Designing a minibinder against a bacterial PadR-family regulator

The surface this binder covered on its target, a bacterial transcriptional regulator of the PadR family, was largely hydrophobic. Leucines, isoleucines, a tryptophan and a phenylalanine lay across several helices and their adjoining loops, with charged residues scattered among them. The binder was a 74-residue pair of helices.

Target sequence: MKKEPAGKADVLQGTLILLVLRTLNALGPLHGYGIARRIEQISEELLQLNQGTLYPALLRMEQEGWIASEWGASEKNRKAKFYSITASGRRQLARETEDWRRMASTIDRFLGAIPDNLAKDVS

Starting binder: SDELFDNLARAYKAYLRNQEALDIMLEQLEREIREAKEAGDEDLAEERTYDFNVLAGFIEMMGEIKKAREAAAQ

Predicted structure:
């Protein structure tokens, strides 16, 4: 019984890609720790990103050409790899943003169908 | 914009409040997909399949965030 179309396996990675591209598009070049810290701050610490989660995504995004890197000096004058969004990355950002908007609209529809009192009584 | 991050935080809070109801909605969507296919209504089946994939992906993503937050609290 083949009931599940492809696509759901990438939702989690697509969200991380979106957050990274959005951050670099808004703030310009950042090193990996700067990217993670900004995402954590903006999300009110909802997301806690470490190098084991973030760097594989950065590697893939660089391989896809969505971001580029170069060595520079961090705030503490230490050598760090800085990432910046490319033109291809801005096109990908637009696609990921549209996908997110559609998902959010769908989820809002489902959550709006559960009245607070009924959800508490049922669940 | 900042709207993306605000929406994510709101979604996580809604997920925490509604976990069982969301699972029930997934089961209902599976049933509706099956019924639509049996009725030959491919447009409805596709629409409900999209909804199912979105909801399932949302639940999976929120669950991974929850696991990560629980591990960080150790």
């Amino acid at each position: 019984m083949k009931k599940e179309p492809a696509g759901k396996a990438d939702v989690l990675q697509g969200t991380l890609i979106l957050l990274v591209l959005r951050t670099l598009n808004a703030l310009g070049p950042l090193h990996g720790y700067g990217i993670a810290r900004r995402i954590e701050q903006i999300s009110e610490e909802l997301l806690q990103l470490n190098q084991g989660t973030l760097y594989p995504a950065l590697l893939r995004m660089e391989q896809e050409g969505w971001i580029a890197s170069e060595w520079g000096a961090s705030e503490k004058n230490r050598k760090a790899k800085f990432y910046s969004i490319t033109a291809s990355g801005r096109r990908q950002l637009a696609r990921e943003t549209e996908d997110w908007r559609r998902m959010a609209s769908t989820i809002d529809r489902f959550l709006g169908a559960i009245p607070d009192n009924l959800a508490k009584d049922v669940s | 914009s900042d709207e993306l991050f605000d929406n994510l935080a709101r979604a996580y809070k809604a997920y925490l409040r509604n976990q069982e109801a969301l699972d029930i909605m997934l089961e209902q969507l599976e049933r509706e997909i099956r019924e639509a296919k049996e009725a030959g209504d491919e447009d409805l089946a596709e629409e409900r399949t999209y909804d199912f994939n979105v909801l399932a992906g949302f639940i999976e993503m929120m669950g991974e965030i929850k696991k990560a937050r629980e591990a960080a609290a150790q």

At the start, binder Leu4, Phe5 and Leu8 on the first helix covered a patch that included target Leu19, Leu47 and Trp100. Binder Val54, Leu55 and Phe58 on the second helix lay along target Met103, Ile107 and Phe110. Each variant was made from the running best and compared with it, and all substitutions are in the binder. Every structure and outcome here came from computational prediction, with nothing measured in an assay.

Variant 1. Glu20Asn left the ranking about the same. Neither side chain at this first-helix position kept a steady contact with the target, so removing the negative charge probably had little to disturb.

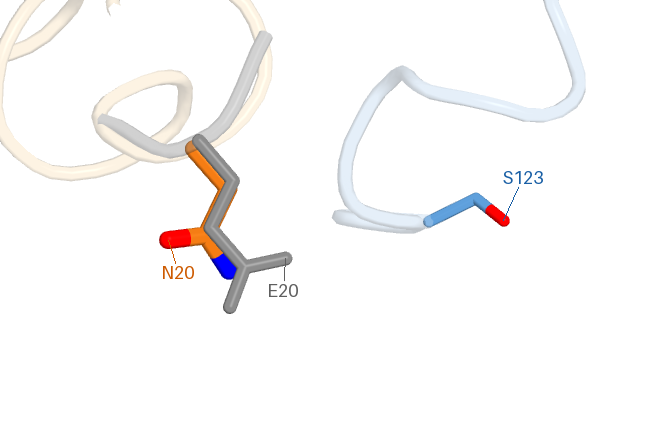
Glu20Asn with target Ser123, showing the old side chain in gray, the new one in orange and the target in blue. Each close-up shows one of several predicted models, with close polar atoms joined by dashes; the text goes by what most predictions agree on, which may be fewer bonds.

Variant 2. Asp2Phe/Glu20Ala/Asn53Lys scored about level with the running best. Where the aspartate had only grazed target Arg22, the phenylalanine reached target Ala26, Leu27, Arg38 and Ile42. However, binder position 53 lost its contact with target Pro5, position 20 still made none, and the pose shifted. Gains and losses may have cancelled.

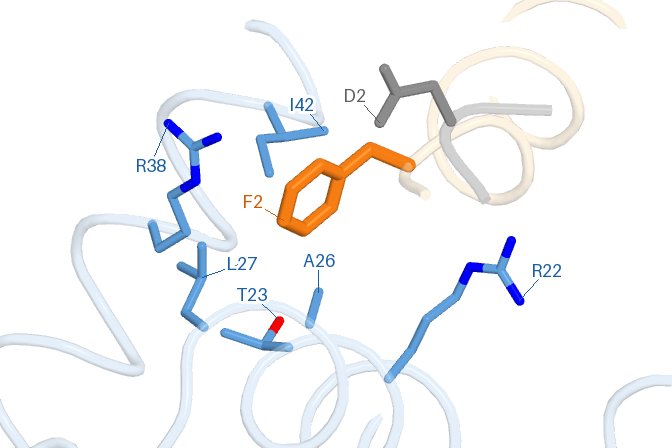
Asp2Phe with target Arg22, Ala26, Leu27, Arg38 and Ile42.

Variant 3. Glu30Lys/Glu60Val/Ala72Glu was inferior by the score. On the second helix, the new valine lay against target Lys8 and Val11, and the new glutamate met target Gln48 and hydrogen-bonded to Asn50. Binder position 30 stayed out of contact, while binder Met61 lost target Leu12. Removing a negative charge near target Lys8 may have cost something, but the three substitutions could not be separated.

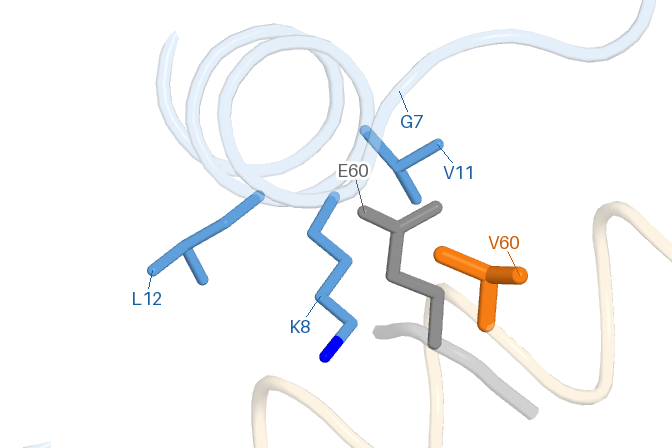
Glu60Val with target Gly7, Lys8, Val11 and Leu12.

Variant 4. Ala56Tyr made no real difference to the score. The alanine, on the second helix, had brushed target Lys8, and the much larger tyrosine only skimmed target Lys3 and Glu4. That charged terminal stretch apparently offered the ring nowhere to bury itself.

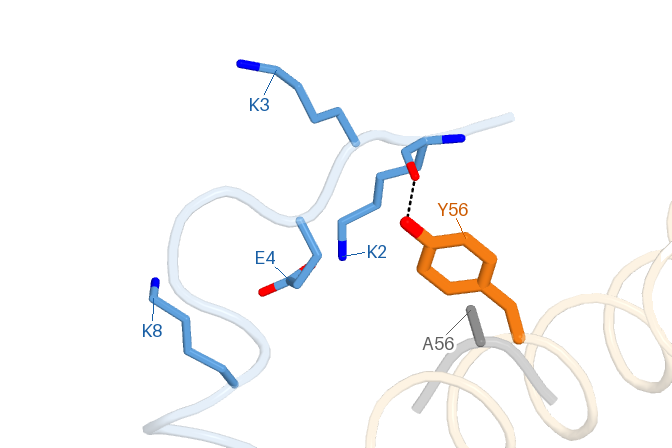
Ala56Tyr with target Lys2, Lys3, Glu4 and Lys8.

Variant 5. Ala9Gly/Asn18Leu/Tyr50Phe ranked far worse. The original residues had been marginal contacts: binder Ala9 near target Leu46, Asn18 near target Leu111 and Ile114, and Tyr50 near target Met103 and Thr106. The variant could not be placed reliably on the target, leaving no new contacts to interpret. Glycine tends to destabilize helices, which was one possible cause.

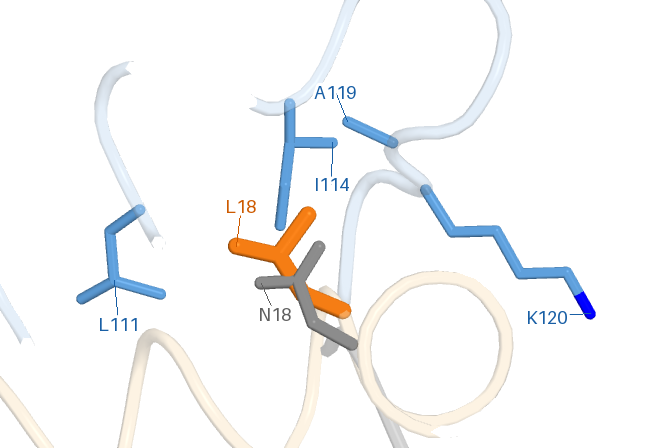
Asn18Leu with target Leu111, Ile114, Ala119 and Lys120.

Variant 6. Leu8Phe/Asn18Leu/Met61Phe was a far poorer predicted binder, and its position on the target was uncertain. Binder Leu8 had sat against target Leu46, Leu47 and Trp100, and binder Met61 against target Leu12 and Trp100. Two rigid rings may have overcrowded the space around that tryptophan. Asn18Leu was shared with the previous variant, making it a suspect too, though it was never tried alone.

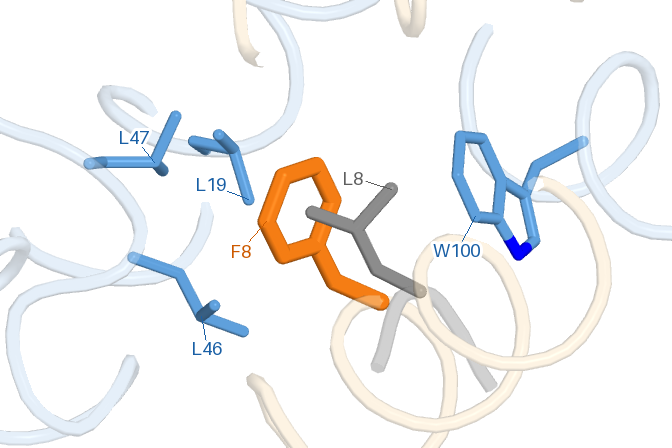
Leu8Phe with target Leu19, Leu46, Leu47 and Trp100.

Variant 7. Ala9Asp/Ala56Phe/Phe58Leu was expected to hurt greatly, and the prediction settled on no trustworthy arrangement. Binder Ala9 had been beside target Leu46, an unwelcoming neighbor for a charge, and binder Phe58 had covered target Ile107. Since position 56 had tolerated tyrosine, the other two substitutions seemed likelier causes.

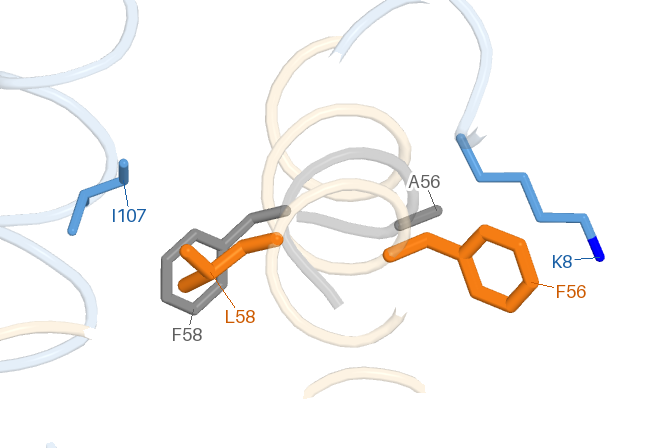
Phe58Leu and Ala56Phe with target Lys8 and Ile107.

Variant 8. Ala11Lys/Ala21Gln/Arg34Glu ranked far better. Binder Ala11, on the first helix, had made no steady contact, whereas the lysine lay along target Ala104 and Ile107 and formed a salt bridge with Asp108. Lysine suits such a spot because its carbon chain can cover nonpolar surface while its tip reaches an acid. Binder Gln21 kept the alanine's contact with target Ile114 and added Leu118, and position 34 remained away from the target. The salt bridge was a plausible contributor, although no substitution was isolated. All three were carried forward in the new running best.

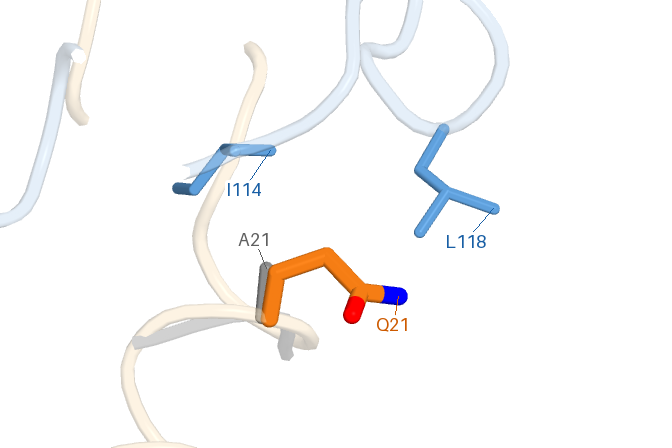
Ala21Gln with target Ile114 and Leu118.

Variant 9. Lys11Ile/Tyr12Arg/Asp51Glu was a poorer predicted binder. The isoleucine kept target Ile107 but gave up Ala104 and the salt bridge to Asp108, which binder Arg10 now engaged. Binder Arg12 touched target Leu46 as the tyrosine had, and binder Glu51 preserved the salt bridge to target Arg109 while adding Thr106. The clearest loss was at position 11, suggesting that Arg10 might not have been a full replacement.

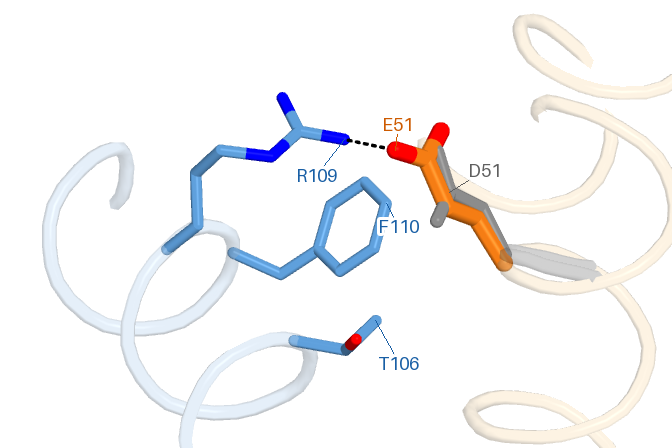
Asp51Glu with target Thr106, Arg109 and Phe110.

Variant 10. Lys11Arg/Gln21Phe/Met61Leu also ranked worse. The arginine retained the salt bridge to target Asp108 but lay against Leu111 instead of Ala104 and Ile107. The phenylalanine kept target Ile114 and traded Leu118 for Pro115, while the leucine matched the methionine's contacts with target Leu12 and Thr15. Binder Leu4 and Phe5 lost some contacts as well. In this combination, keeping the charge pair was not enough.

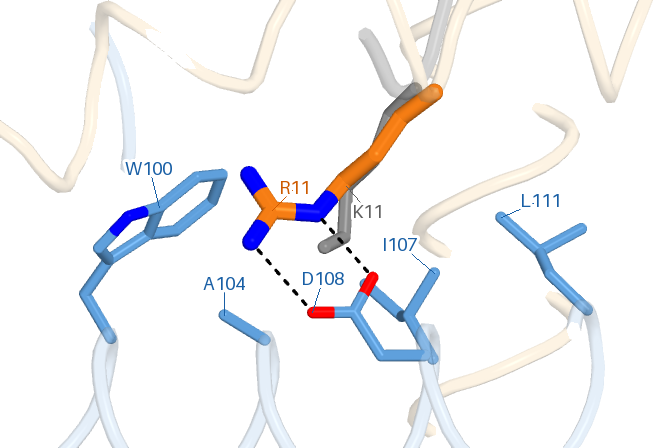
Lys11Arg with target Trp100, Ala104, Ile107, Asp108 and Leu111.

Variant 11. Phe58Ser was expected to hurt. The serine still reached target Ile107 from the second helix, but a small polar group presumably shielded that hydrophobic side chain less well than an aromatic ring. Binder Gln21 also lost target Leu118.

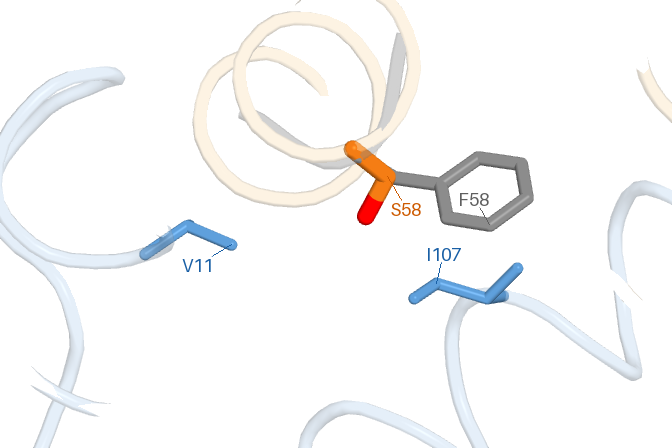
Phe58Ser with target Val11 and Ile107.

Variant 12. Lys13Leu was superior by the score. The lysine, on the first helix, had no steady target partner, while the leucine settled against target Leu46, a natural match between two nonpolar side chains. The neighboring interface adjusted too: binder Leu8 gained target Thr15 and Leu19, and binder Phe5 gained target Arg22 while releasing Ser43 and Leu47. The benefit may have come from both the direct contact and this reseating. Leu13 was kept, and this variant became the running best.

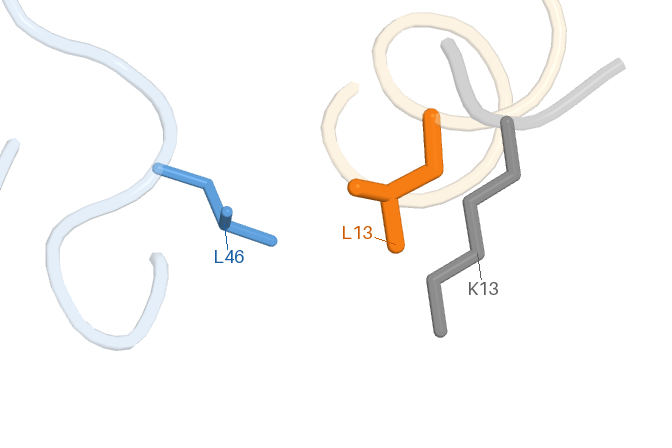
Lys13Leu with target Leu46.

Variant 13. Leu4Phe/Asn53Leu/Ala68Leu was far inferior by the score. The phenylalanine kept the leucine's contacts with target Leu18, Arg22 and Trp100 and added Leu19. On the second helix, however, binder position 53 lost its hydrogen bond to the backbone of target Ala6, which a leucine side chain cannot make. Binder Ala68 had fitted against target Gln48 and Leu49, but its replacement merely grazed Gln48. The pose shifted, perhaps because the bulkier groups did not fit.

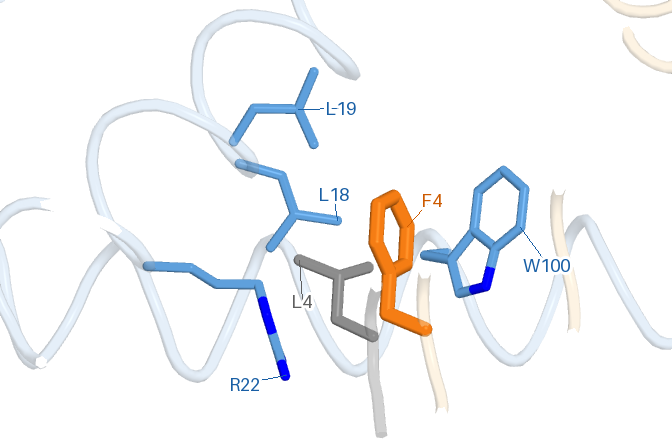
Leu4Phe with target Leu18, Leu19, Arg22 and Trp100.

Variant 14. Leu13Met/Glu60Ile/Glu64Phe ranked far worse. The methionine did not hold target Leu46. Binder Glu60 had by now been lying against target Lys8 and Leu12, and the isoleucine retained only Lys8. The phenylalanine gave up the hydrogen bond from binder Glu64 to target Thr53 for a glancing touch on target Leu12. Each substitution removed an interaction, so any of them could have contributed.

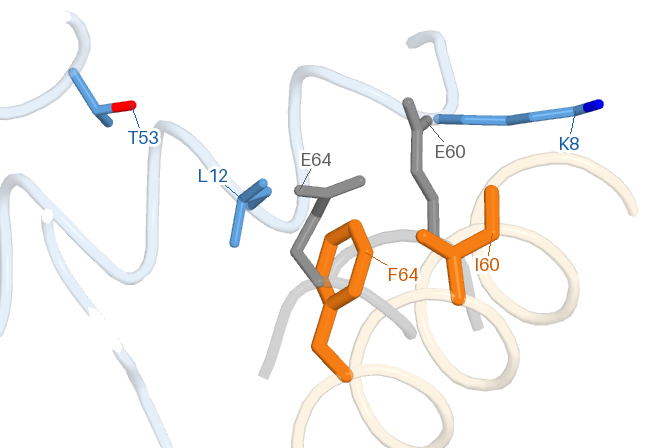
Glu60Ile and Glu64Phe with target Lys8, Leu12 and Thr53.

Variant 15. Glu60Leu alone gave a far poorer predicted binder. The leucine stayed against target Lys8 but lost Leu12, and binder Leu8 slipped off target Thr15 and Leu19. Although no salt bridge had been modelled for the glutamate, its negative charge probably complemented the lysine. That reading also fitted the declines of the variants carrying valine or isoleucine here.

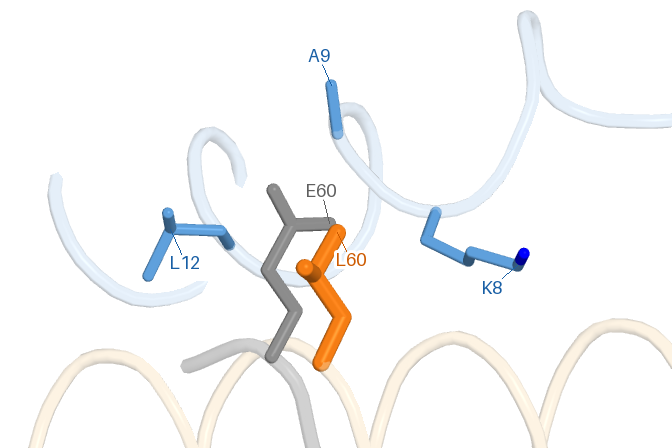
Glu60Leu with target Lys8, Ala9 and Leu12.

Variant 16. Leu55Met was neutral by the score. The methionine kept the second helix's contact with target Phe110 and added Ile107, while binder Glu60 lost target Leu12. Either flexible, nonpolar side chain appeared adequate for this patch.

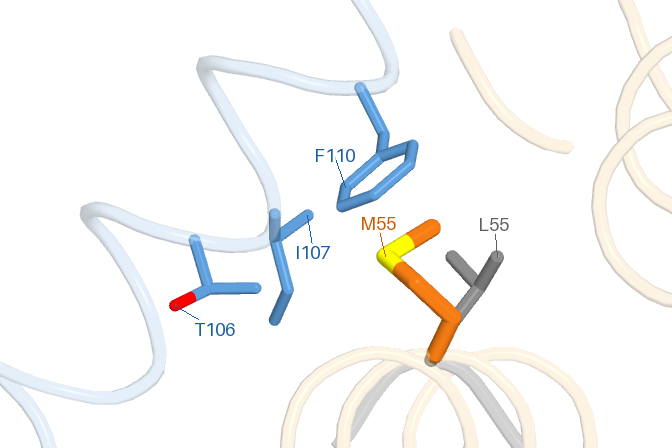
Leu55Met with target Thr106, Ile107 and Phe110.

Variant 17. Tyr12His ranked worse. In the running best, binder Tyr12 no longer had a steady target contact, and the histidine gained one with target Leu46. Yet binder Phe5 lost target Arg22, and binder Leu8 lost target Thr15 and Leu19, contacts that had arrived with Leu13. The tyrosine may have helped seat the first helix indirectly, as its own contacts did not explain the result.

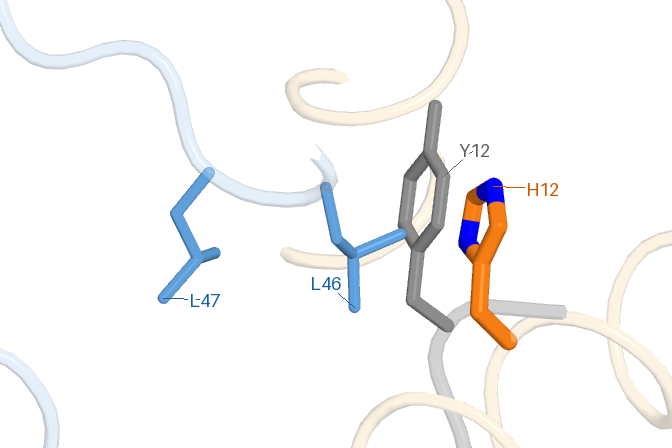
Tyr12His with target Leu46 and Leu47.

Variant 18. Lys11Ala/Gln21Ala/Glu34Arg, which reversed variant 8 while retaining Leu13, was far inferior by the score. Binder position 11 lost target Trp100, Ala104, Ile107 and the Asp108 salt bridge, and the pose shifted. Position 21 touched target Ile114 either way, and position 34 touched nothing steadily. The reversal supported the value of the trio, with the contacts pointing to Lys11 as its likeliest source.

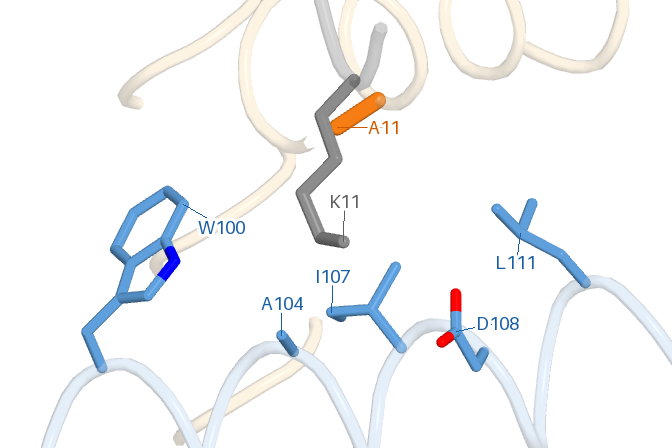
Lys11Ala with target Trp100, Ala104, Ile107, Asp108 and Leu111.

The best design overall was variant 12, carrying Ala11Lys/Lys13Leu/Ala21Gln/Arg34Glu. It ranked far better than the starting binder and had a confidently predicted interface.

Final binder: SDELFDNLARKYLAYLRNQEQLDIMLEQLEREIEEAKEAGDEDLAEERTYDFNVLAGFIEMMGEIKKAREAAAQ

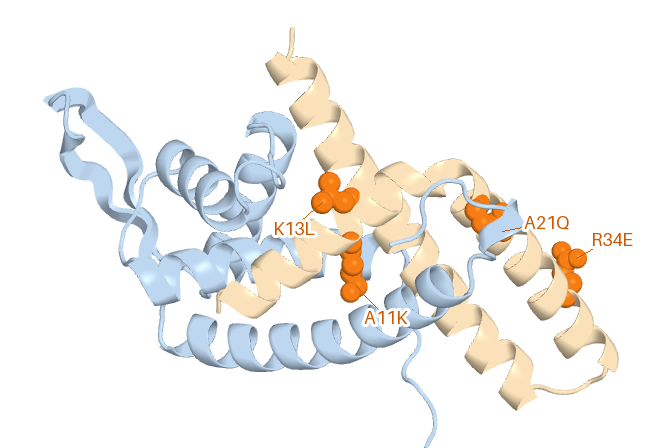
The final complex, with the target in pale blue, the binder in pale orange and the side chains that differ from the start as orange spheres.

For this target, the predictions favored a hydrophobic core with specific polar partners around it. Binder Leu4, Phe5 and Leu8 covered the patch around target Leu19 and Trp100, and leucine at binder position 13 suited target Leu46. Binder Met25, Val54, Leu55 and Phe58 covered the stretch from target Met103 to Ile114, with the ring preferred over serine at 58 and methionine acceptable at 55.

Among the polar positions, the predictions favored glutamate at binder position 60 beside target Lys8 and, as part of a trio with Gln21 and Glu34, lysine at position 11 reaching target Asp108. Binder Asp51, Asn53 and Glu64 supplied a salt bridge to target Arg109 and hydrogen bonds to the target's Ala6 backbone and Thr53, though none was tested alone.

The clearest things to avoid were a hydrophobic replacement for binder Glu60, serine at 58 and histidine at 12. Added bulk at binder positions 4, 8, 61 and 68 was also disfavored, but only in combinations, and extra contacts did not by themselves make a better predicted binder.